# Side-Chain Substitutions in a Minibinder Against a Heavy Metal Resistance Protein

The target is a heavy metal resistance protein from Pseudomonadota.

Target sequence: MSVTRSIILTLVLSTLAAAMERRIDGLERDYAARRKVLEAEMRAANAELAQAIQEQHSYTPKVQAAIDRFHMAMGALQKESIQHVIAMRAVLTPQQAARFDDTVVKNLTEQAQ

Starting binder sequence: SLLAFFEEAYAEYARDYARVMRRLNRRYAEVDRGGGIPSDDQEREISALEAEAITLAQRLVGLIGAVRFARRTLREFPNPFFQSFLG

Structure prediction before any mutation:
């Protein structure tokens, strides 16, 4: 009886771990792909900015547009990354989730000092 | 830091998982010594321990993912926001 139960439990645990690991690997690949796109957009926006300054030598609508493009890409990257970390909150107990939230708040607000 | 938080949560669940597995193995041995058929009380405790082990294992795998993500991001993306947010 107990040897069979122990074997079954081991198989269940191994199967769950493998399935979870595959899902985590997929999420990490998807995030890495999105990050690469946004980093390329930031580089393109900076190239656009450099060109506008070189051509116009003043703060023009083209300069403003390049700055806005960079900030939009940077904001999207921050959003994607925060969403990814918050999604990991799902594996925490309610008590750990409260501590997670406190740590996030501290990290985001106390680094300004 | 969030990285340290995830590492500490992993260690906490790992200790709990080890404790649950030790208790579970003792209960299996008790059943075998008693003829291999658990009483109703033994069955309830063993089933509860098995369920707890599965829950803890799921949480441990998820936390491995969280730790891997945080370490990789801090290493590969030296951005002040991520250093502040994760570090």
């Amino acid at each position: 009886m107990s040897v069979t139960r122990s074997i079954i439990l081991t198989l269940v645990l191994s199967t769950l771990a493998a399935a979870m690991e595959r899902r985590i690997d997929g999420l990490e690949r998807d995030y890495a792909a999105r990050r690469k796109v946004l980093e390329a957009e930031m580089r393109a926006a900076n190239a656009e900015l450099a060109q506008a300054i070189q051509e116009q030598h003043s703060y023009t609508p083209k300069v403003q547009a390049a700055i806005d493009r960079f900030h939009m890409a940077m904001g999207a990257l921050q959003k994607e990354s925060i969403q990814h970390v918050i999604a990991m909150r799902a594996v925490l107990t309610p008590q750990q989730a409260a501590r997670f939230d406190d740590t996030v708040v501290k990290n985001l607000t106390e680094q300004a000092q | 830091s969030l990285l340290a938080f995830f590492e500490e949560a992993y260690a906490e669940y790992a200790r709990d998982y080890a404790r649950v597995m030790r208790r579970l193995n003792r209960r299996y041995a008790e059943v075998d010594r008693g003829g291999g058929i658990p009483s109703d009380d033994q069955e309830r405790e063993i089933s509860a321990l098995e369920a707890e082990a599965i829950t803890l294992a799921q949480r441990l795998v998820g936390l491995i993912g969280a730790v891997r993500f945080a370490r990789r991001t801090l290493r590969e993306f030296p951005n002040p926001f991520f250093q502040s947010f994760l570090g």

All structures and binding effects described here are computed predictions, not laboratory measurements.

## R68H

With R68H in place, the binder is predicted to underperform the starting design, which serves as the baseline. Arg68, in binder helix 2, forms salt bridges with target Asp25 and Glu28. Histidine, shorter and mostly uncharged, only grazes Glu28, so the loss of charge pairing is the likely cause.

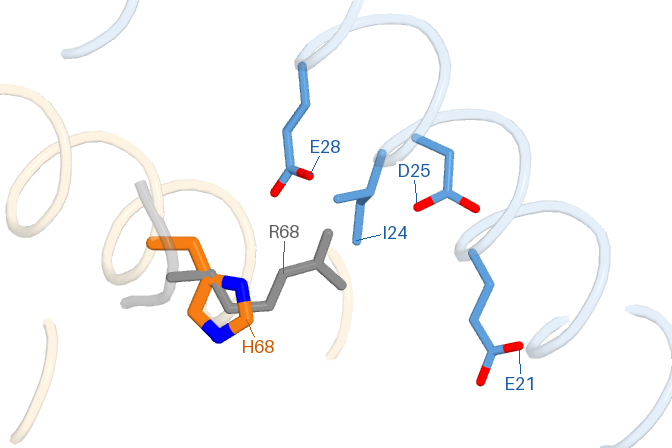
R68H near target Asp25 and Glu28, with the old side chain gray, the new one orange and target residues blue. Dashes in these pictures mark polar contacts in a single prediction; only those that persist from model to model count as bonds in the text.

## Y28L/E43D/F69W

With Y28L/E43D/F69W, the modelled binder holds the target less firmly. Leu28 keeps the tyrosine's contact with target Ser2 but gives up Arg5 and Ser6. Asp43 preserves the salt bridge to target Arg5, and Trp69 adds target Ser81 to its partners. Elsewhere, binder Ser84 loses its hydrogen bond to the backbone of target Asn107. No single substitution can be blamed.

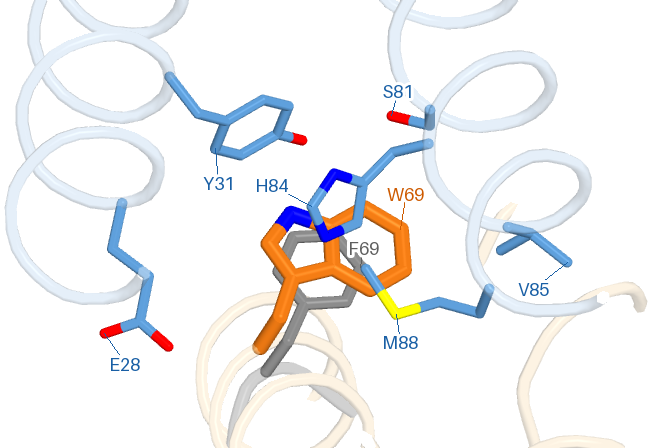
F69W among target Tyr31, Ser81, His84 and Val85.

## F5Y/F69G/F77W

If the baseline receives F5Y/F69G/F77W, it is expected to bind far less strongly. The variant has no reliably modelled position on the target, so its contacts are unknown. Glycine removes the ring that lies against target Tyr31, His84 and Val85 and may loosen binder helix 2, although the other substitutions could also contribute.

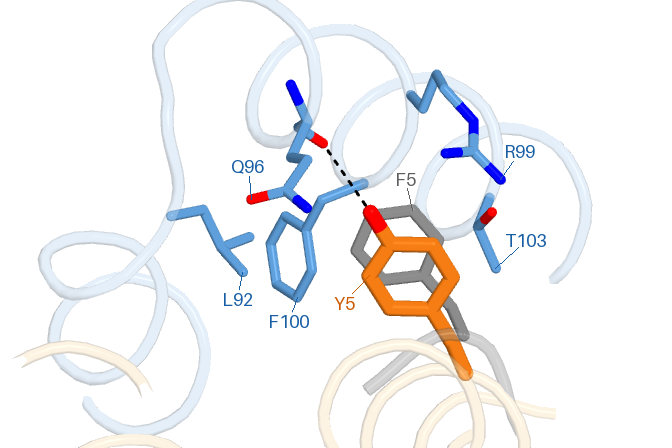
F5Y with target Leu92, Gln96, Arg99 and Phe100.

## S84T

S84T probably leaves predicted binding about as tight as before. Ser84, in binder helix 3, touches target Gln111 and hydrogen-bonds to the backbone of Asn107. Threonine retains only the Gln111 contact, which suggests that the hydrogen bond is dispensable. The baseline keeps serine.

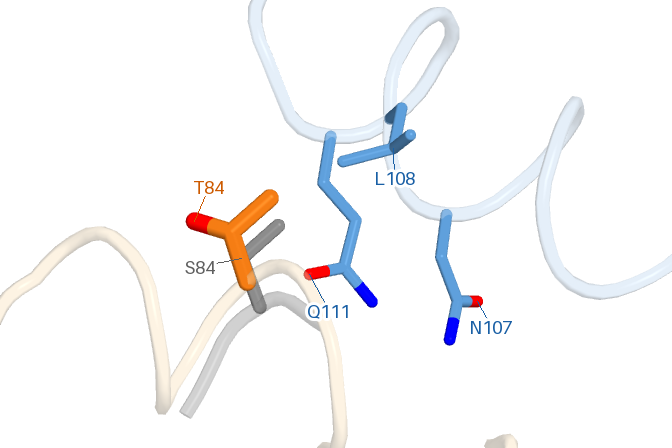
S84T beside target Asn107, Leu108 and Gln111.

## R68Y

With R68Y in place, the modelled binder appears to fall short of the baseline. Tyrosine rests against target Ile24 and Glu28 and hydrogen-bonds to the latter, but the salt bridges to Asp25 and Glu28 are gone. Together with the histidine variant, this implies that the acidic patch prefers a positive charge to neutral contact.

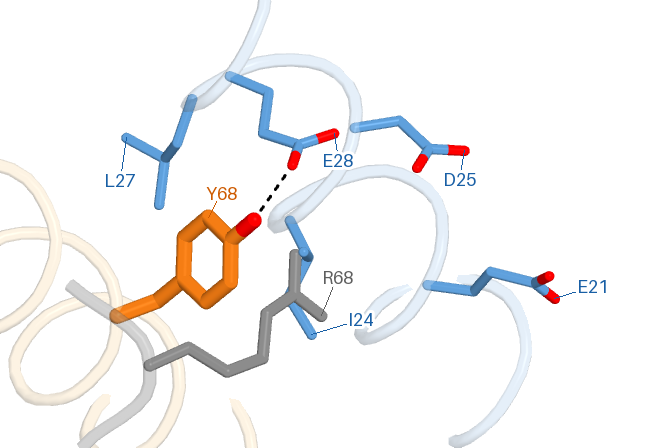
R68Y near target Ile24, Asp25 and Glu28.

## I54S/F81N/F85Y

For predicted binding, I54S/F81N/F85Y is very harmful, and no dependable complex emerges. In the baseline, Ile54 meets target Leu9, Val12 and Leu13, while binder Phe81 and Phe85 share target Ile82 and Leu108. Adding polarity at these separate hydrophobic patches plausibly weakens both at once.

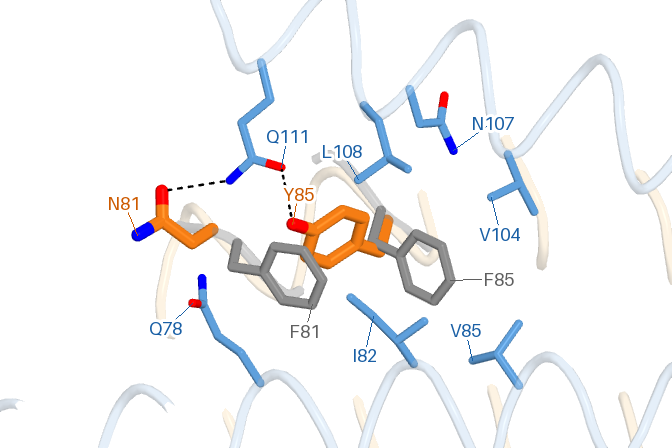
F81N and F85Y with target Gln78, Ile82, Val85 and Leu108.

## V61E/E76D

Carrying V61E/E76D, the binder is predicted to underperform the baseline. Glu61 lies against target Ala17 and Met20 as valine does, but brings a negative charge close to target Glu21. Because binder Asp76 maintains the salt bridge to target Arg35, repulsion at position 61 is the more evident explanation, though it is not tested alone.

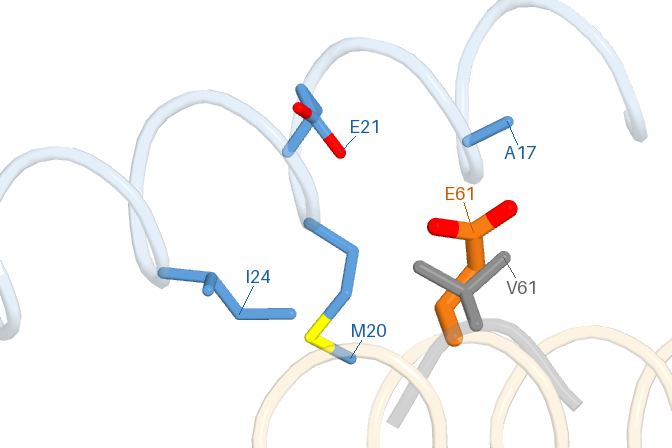
V61E beside target Ala17, Met20 and Glu21.

## D32T/E50Y

With D32T/E50Y, the binder is expected to hold the target far less firmly. Baseline Asp32 hydrogen-bonds to target Ser2, and binder Glu50 pairs with target Arg5 while touching Leu9. The variant cannot be placed with confidence. Removing both acids, or fitting in a bulky ring, may disturb this end of the interface.

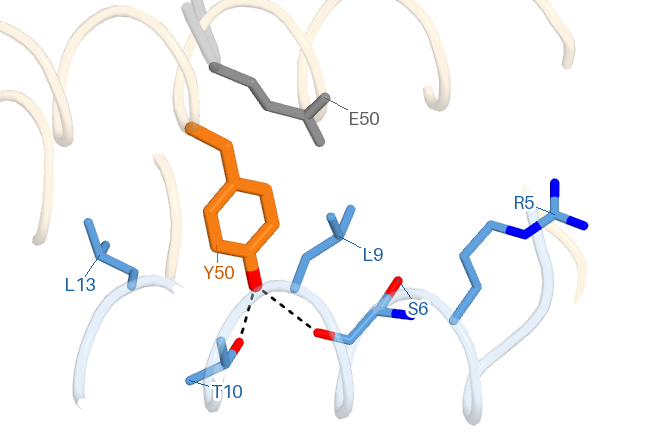
E50Y with target Arg5, Leu9 and Leu13.

## F77S

If the baseline receives F77S, it is predicted to bind far more strongly. Phe77, in the binder loop between helices 2 and 3, presses against target Glu39 and Leu77. Serine instead hydrogen-bonds to Glu39, and binder Phe82 gains contact with target Arg35. A small hydroxyl group probably suits the carboxylate better than a nonpolar ring does, enough to outweigh the new proximity of binder Arg72 to target Lys36. This variant becomes the baseline.

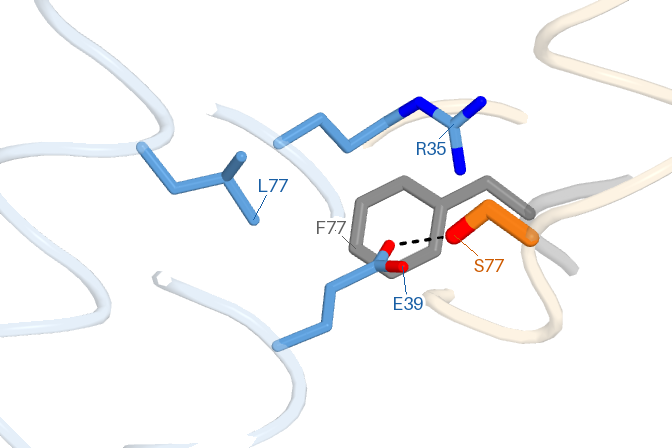
F77S near target Arg35, Glu39 and Leu77.

## Y28L/F69W

Y28L/F69W probably leaves the modelled binder bound about as tightly, and is not carried forward. Leu28 again reaches only target Ser2. Trp69 keeps the phenylalanine's partners and adds hydrogen bonds with target His84 and, through backbone, Glu28. Gains and losses may cancel. The contrast with Y28L/E43D/F69W could implicate E43D, but the baseline has also changed.

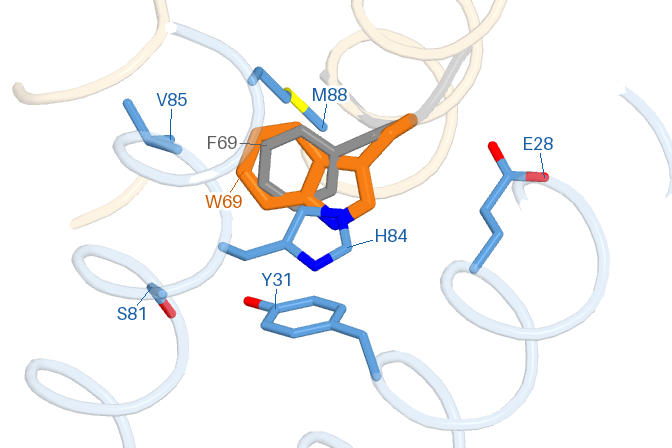
F69W among target Glu28, Tyr31, His84 and Met88.

## F6D/S47Q/F69Y

With F6D/S47Q/F69Y in place, the modelled binder appears to fall far below the baseline and has no well-defined binding mode. Phe6 normally sits against target Met88 and Phe100, where burying an aspartate should be costly. Changes to binder Ser47, which hydrogen-bonds to target Arg5, and to the closely packed Phe69 may add to the effect.

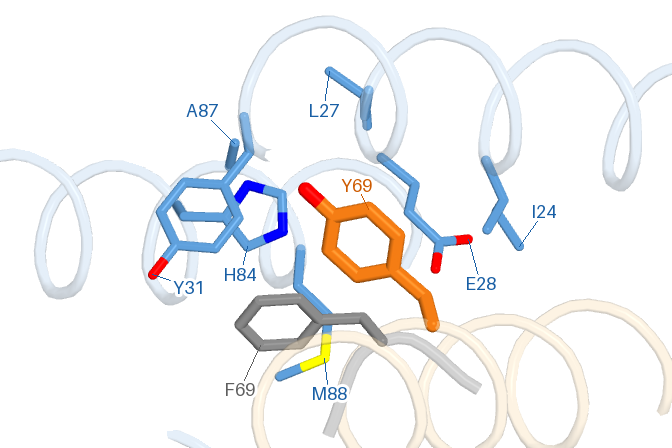
F69Y with target Tyr31, His84 and Met88.

## N79L/F82I

For predicted binding, N79L/F82I is of little consequence, and the baseline stands. In the binder loop, Leu79 settles against target Glu39 and Met42, which asparagine only brushes. Ile82 gives up the phenylalanine's close contact with target Arg35, Leu77 and Ser81. The changes may offset each other, or each may matter little.

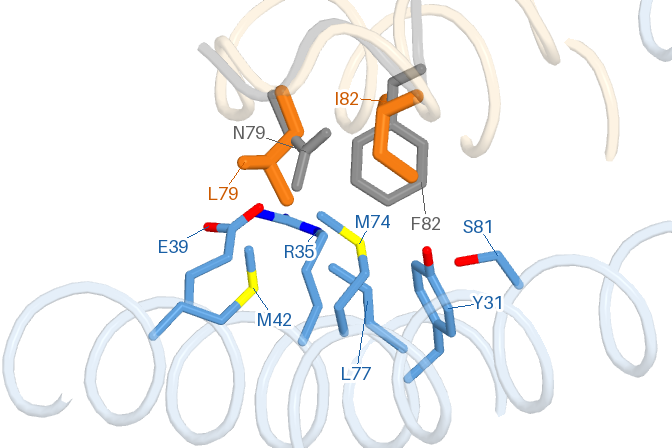
N79L and F82I near target Arg35, Glu39, Met42 and Leu77.

## L2F/F5W

With L2F/F5W, the binder is predicted to underperform the baseline by a wide margin. In binder helix 1, Leu2 fits against target Phe100, Thr103 and Val104, and Phe5 against target Leu92, Gln96, Arg99 and Phe100. Both replacements are hydrophobic but larger, suggesting crowding, although there is no trustworthy complex to confirm it.

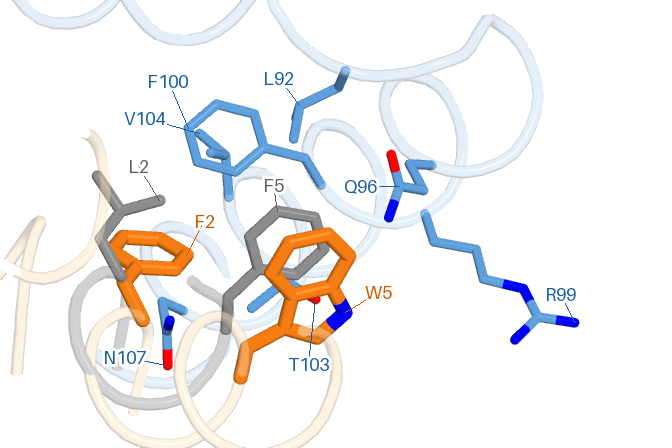
L2F and F5W with target Leu92, Phe100 and Val104.

## Y28L/G87S

With Y28L/G87S, the modelled binder holds the target far less firmly. Leu28 loses target Arg5 and Ser6, and binder Glu50 slips away from target Leu9. The binder's last residue has no stable target contact as either glycine or serine. Since Y28L is tolerated alongside F69W, these contacts do not explain so large a drop.

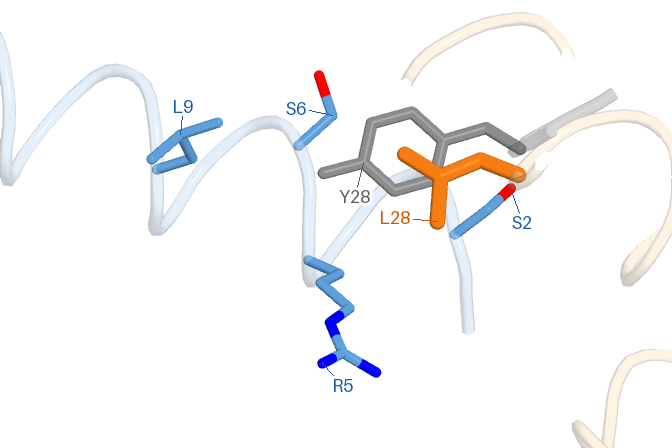
Y28L beside target Ser2, Arg5 and Ser6.

## I64R/F82L

If the baseline receives I64R/F82L, it is expected to bind more strongly. Ile64 makes no lasting contact, whereas arginine reaches from binder helix 2 to form a salt bridge with target Glu21. Leu82 retains target Arg35 and Leu77 but releases Ser81. The added charge pair is a plausible source of the gain, though neither substitution is isolated. Both enter the baseline.

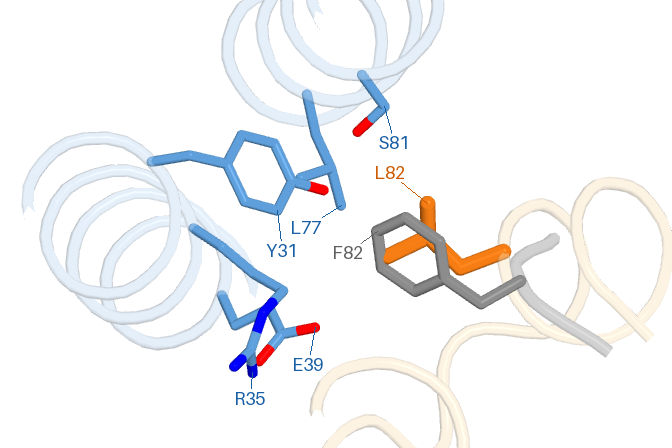
F82L near target Arg35, Leu77 and Ser81.

## L82K

L82K probably leaves predicted binding far weaker. Leucine lies against target Arg35 and Leu77, while lysine finds no stable partner, and more distant contacts, including binder Phe6 with target Met88, also lapse. Isoleucine makes little contact here yet is tolerated alongside N79L, so lost packing may be only part of the cause. A positive charge near Arg35 is a likely further penalty.

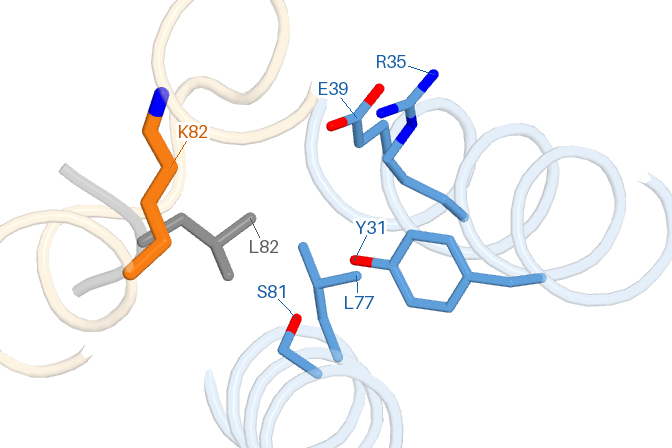
L82K near target Tyr31, Arg35 and Leu77.

## Y13S/Y28N/E50Q

With Y13S/Y28N/E50Q in place, the modelled binder appears to outbind the baseline, and replaces it. Ser13 keeps a hydrogen bond to target Gln96 but surrenders the tyrosine's contacts with Val91 and Thr93. Binder Arg59 takes up those partners, and binder Ala9 gains a backbone hydrogen bond with Gln96.

Binder Asn28 retains only target Ser2, and Gln50 only target Leu9, while the salt bridges from binder positions 43 and 50 to target Arg5 disappear. The smaller residue at 13 may let its neighbors settle more favorably, but the gain belongs to the whole set.

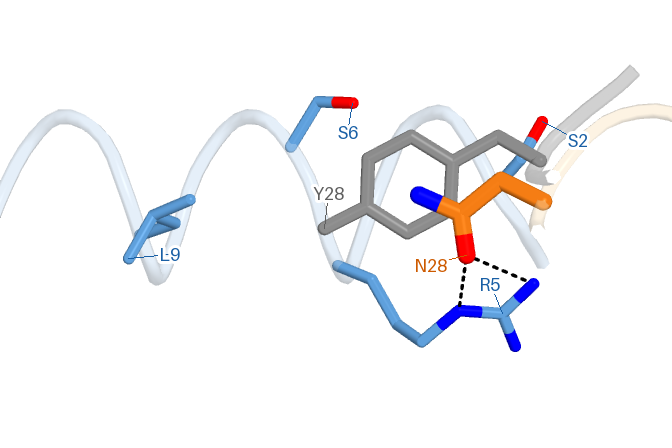
Y28N beside target Ser2, Arg5, Ser6 and Leu9.

## F5R/E12T/Y17W

For predicted binding, F5R/E12T/Y17W is harmful. Arginine at binder position 5 hydrogen-bonds to target Thr103, but abandons Leu92 and Phe100 and approaches the like-charged Arg99. Binder Thr12 loses the glutamate's salt bridge to that same arginine, and Trp17 makes no persistent contact. Poorer hydrophobic fit and charge matching probably combine.

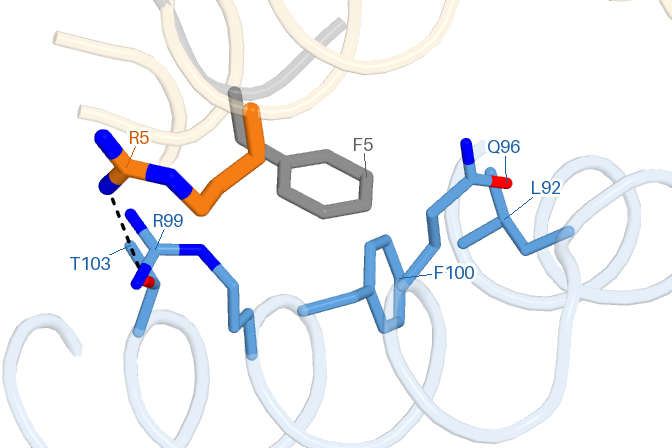
F5R among target Leu92, Arg99, Phe100 and Thr103.

## S84R

With S84R in place, the binder is predicted to roughly match the baseline, which is retained. Arginine touches target Gln111 just as serine does. As with threonine, the result suggests that this position is not very selective.

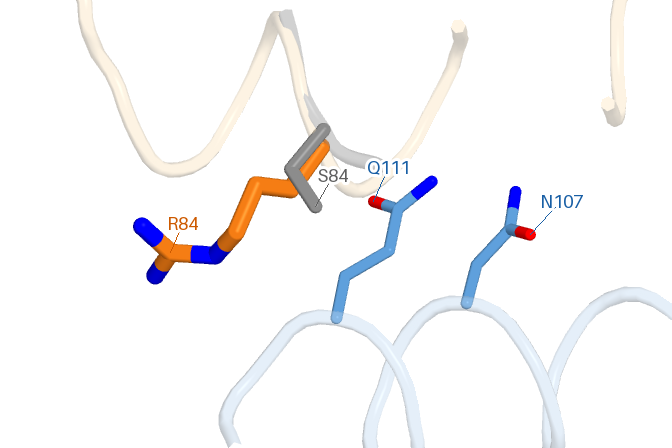
S84R beside target Asn107 and Gln111.

## Y13S/Y28N/E50Q/I64R/F77S/F82L

The best design overall combines these substitutions. It has a confidently modelled interface and is predicted to bind far better than the starting design.

Final binder sequence: SLLAFFEEAYAESARDYARVMRRLNRRNAEVDRGGGIPSDDQEREISALQAEAITLAQRLVGLRGAVRFARRTLRESPNPFLQSFLG

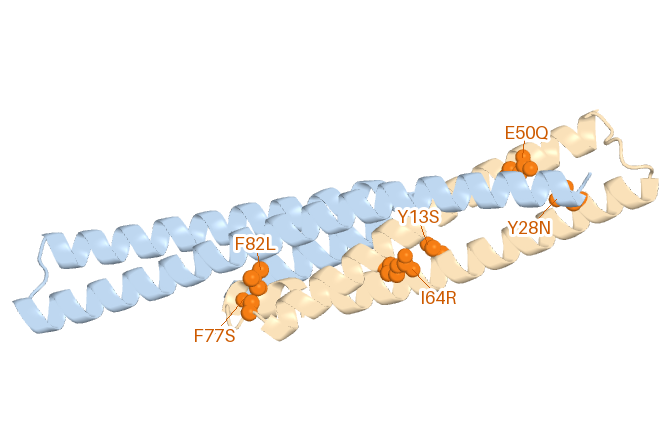
The final complex, with the target pale blue, the binder pale orange and side chains that differ from the start as orange spheres.

## What the predictions favor

The predictions favor hydrophobic contacts from all three binder helices. Leu2, Phe5 and Phe6 cover the region around target Phe100, and Ile54 meets target Leu13. Phe69 lies among target Tyr31, His84, Val85 and Met88, while Phe81 and Phe85 flank target Ile82. Variants that make these sites polar, or enlarge binder positions 2 and 5, fare poorly, although that evidence comes from combined substitutions.

Around these contacts, side chains should complement the target's charges: Arg68 for target Asp25 and Glu28, Arg64 for target Glu21, Glu76 for target Arg35, and Glu12 for target Arg99. The clearest single gain is a small hydrogen-bonding serine at binder position 77, facing target Glu39. Binder position 82 suits a nonpolar residue such as leucine, position 84 is permissive, and Ser13, Asn28 and Gln50 are favored as a group.

The changes to avoid are a neutral ring in place of binder Arg68, phenylalanine at 77, lysine at 82 and, on less direct evidence, like charges facing each other, as with glutamate at 61 beside target Glu21 or arginine at 5 beside target Arg99.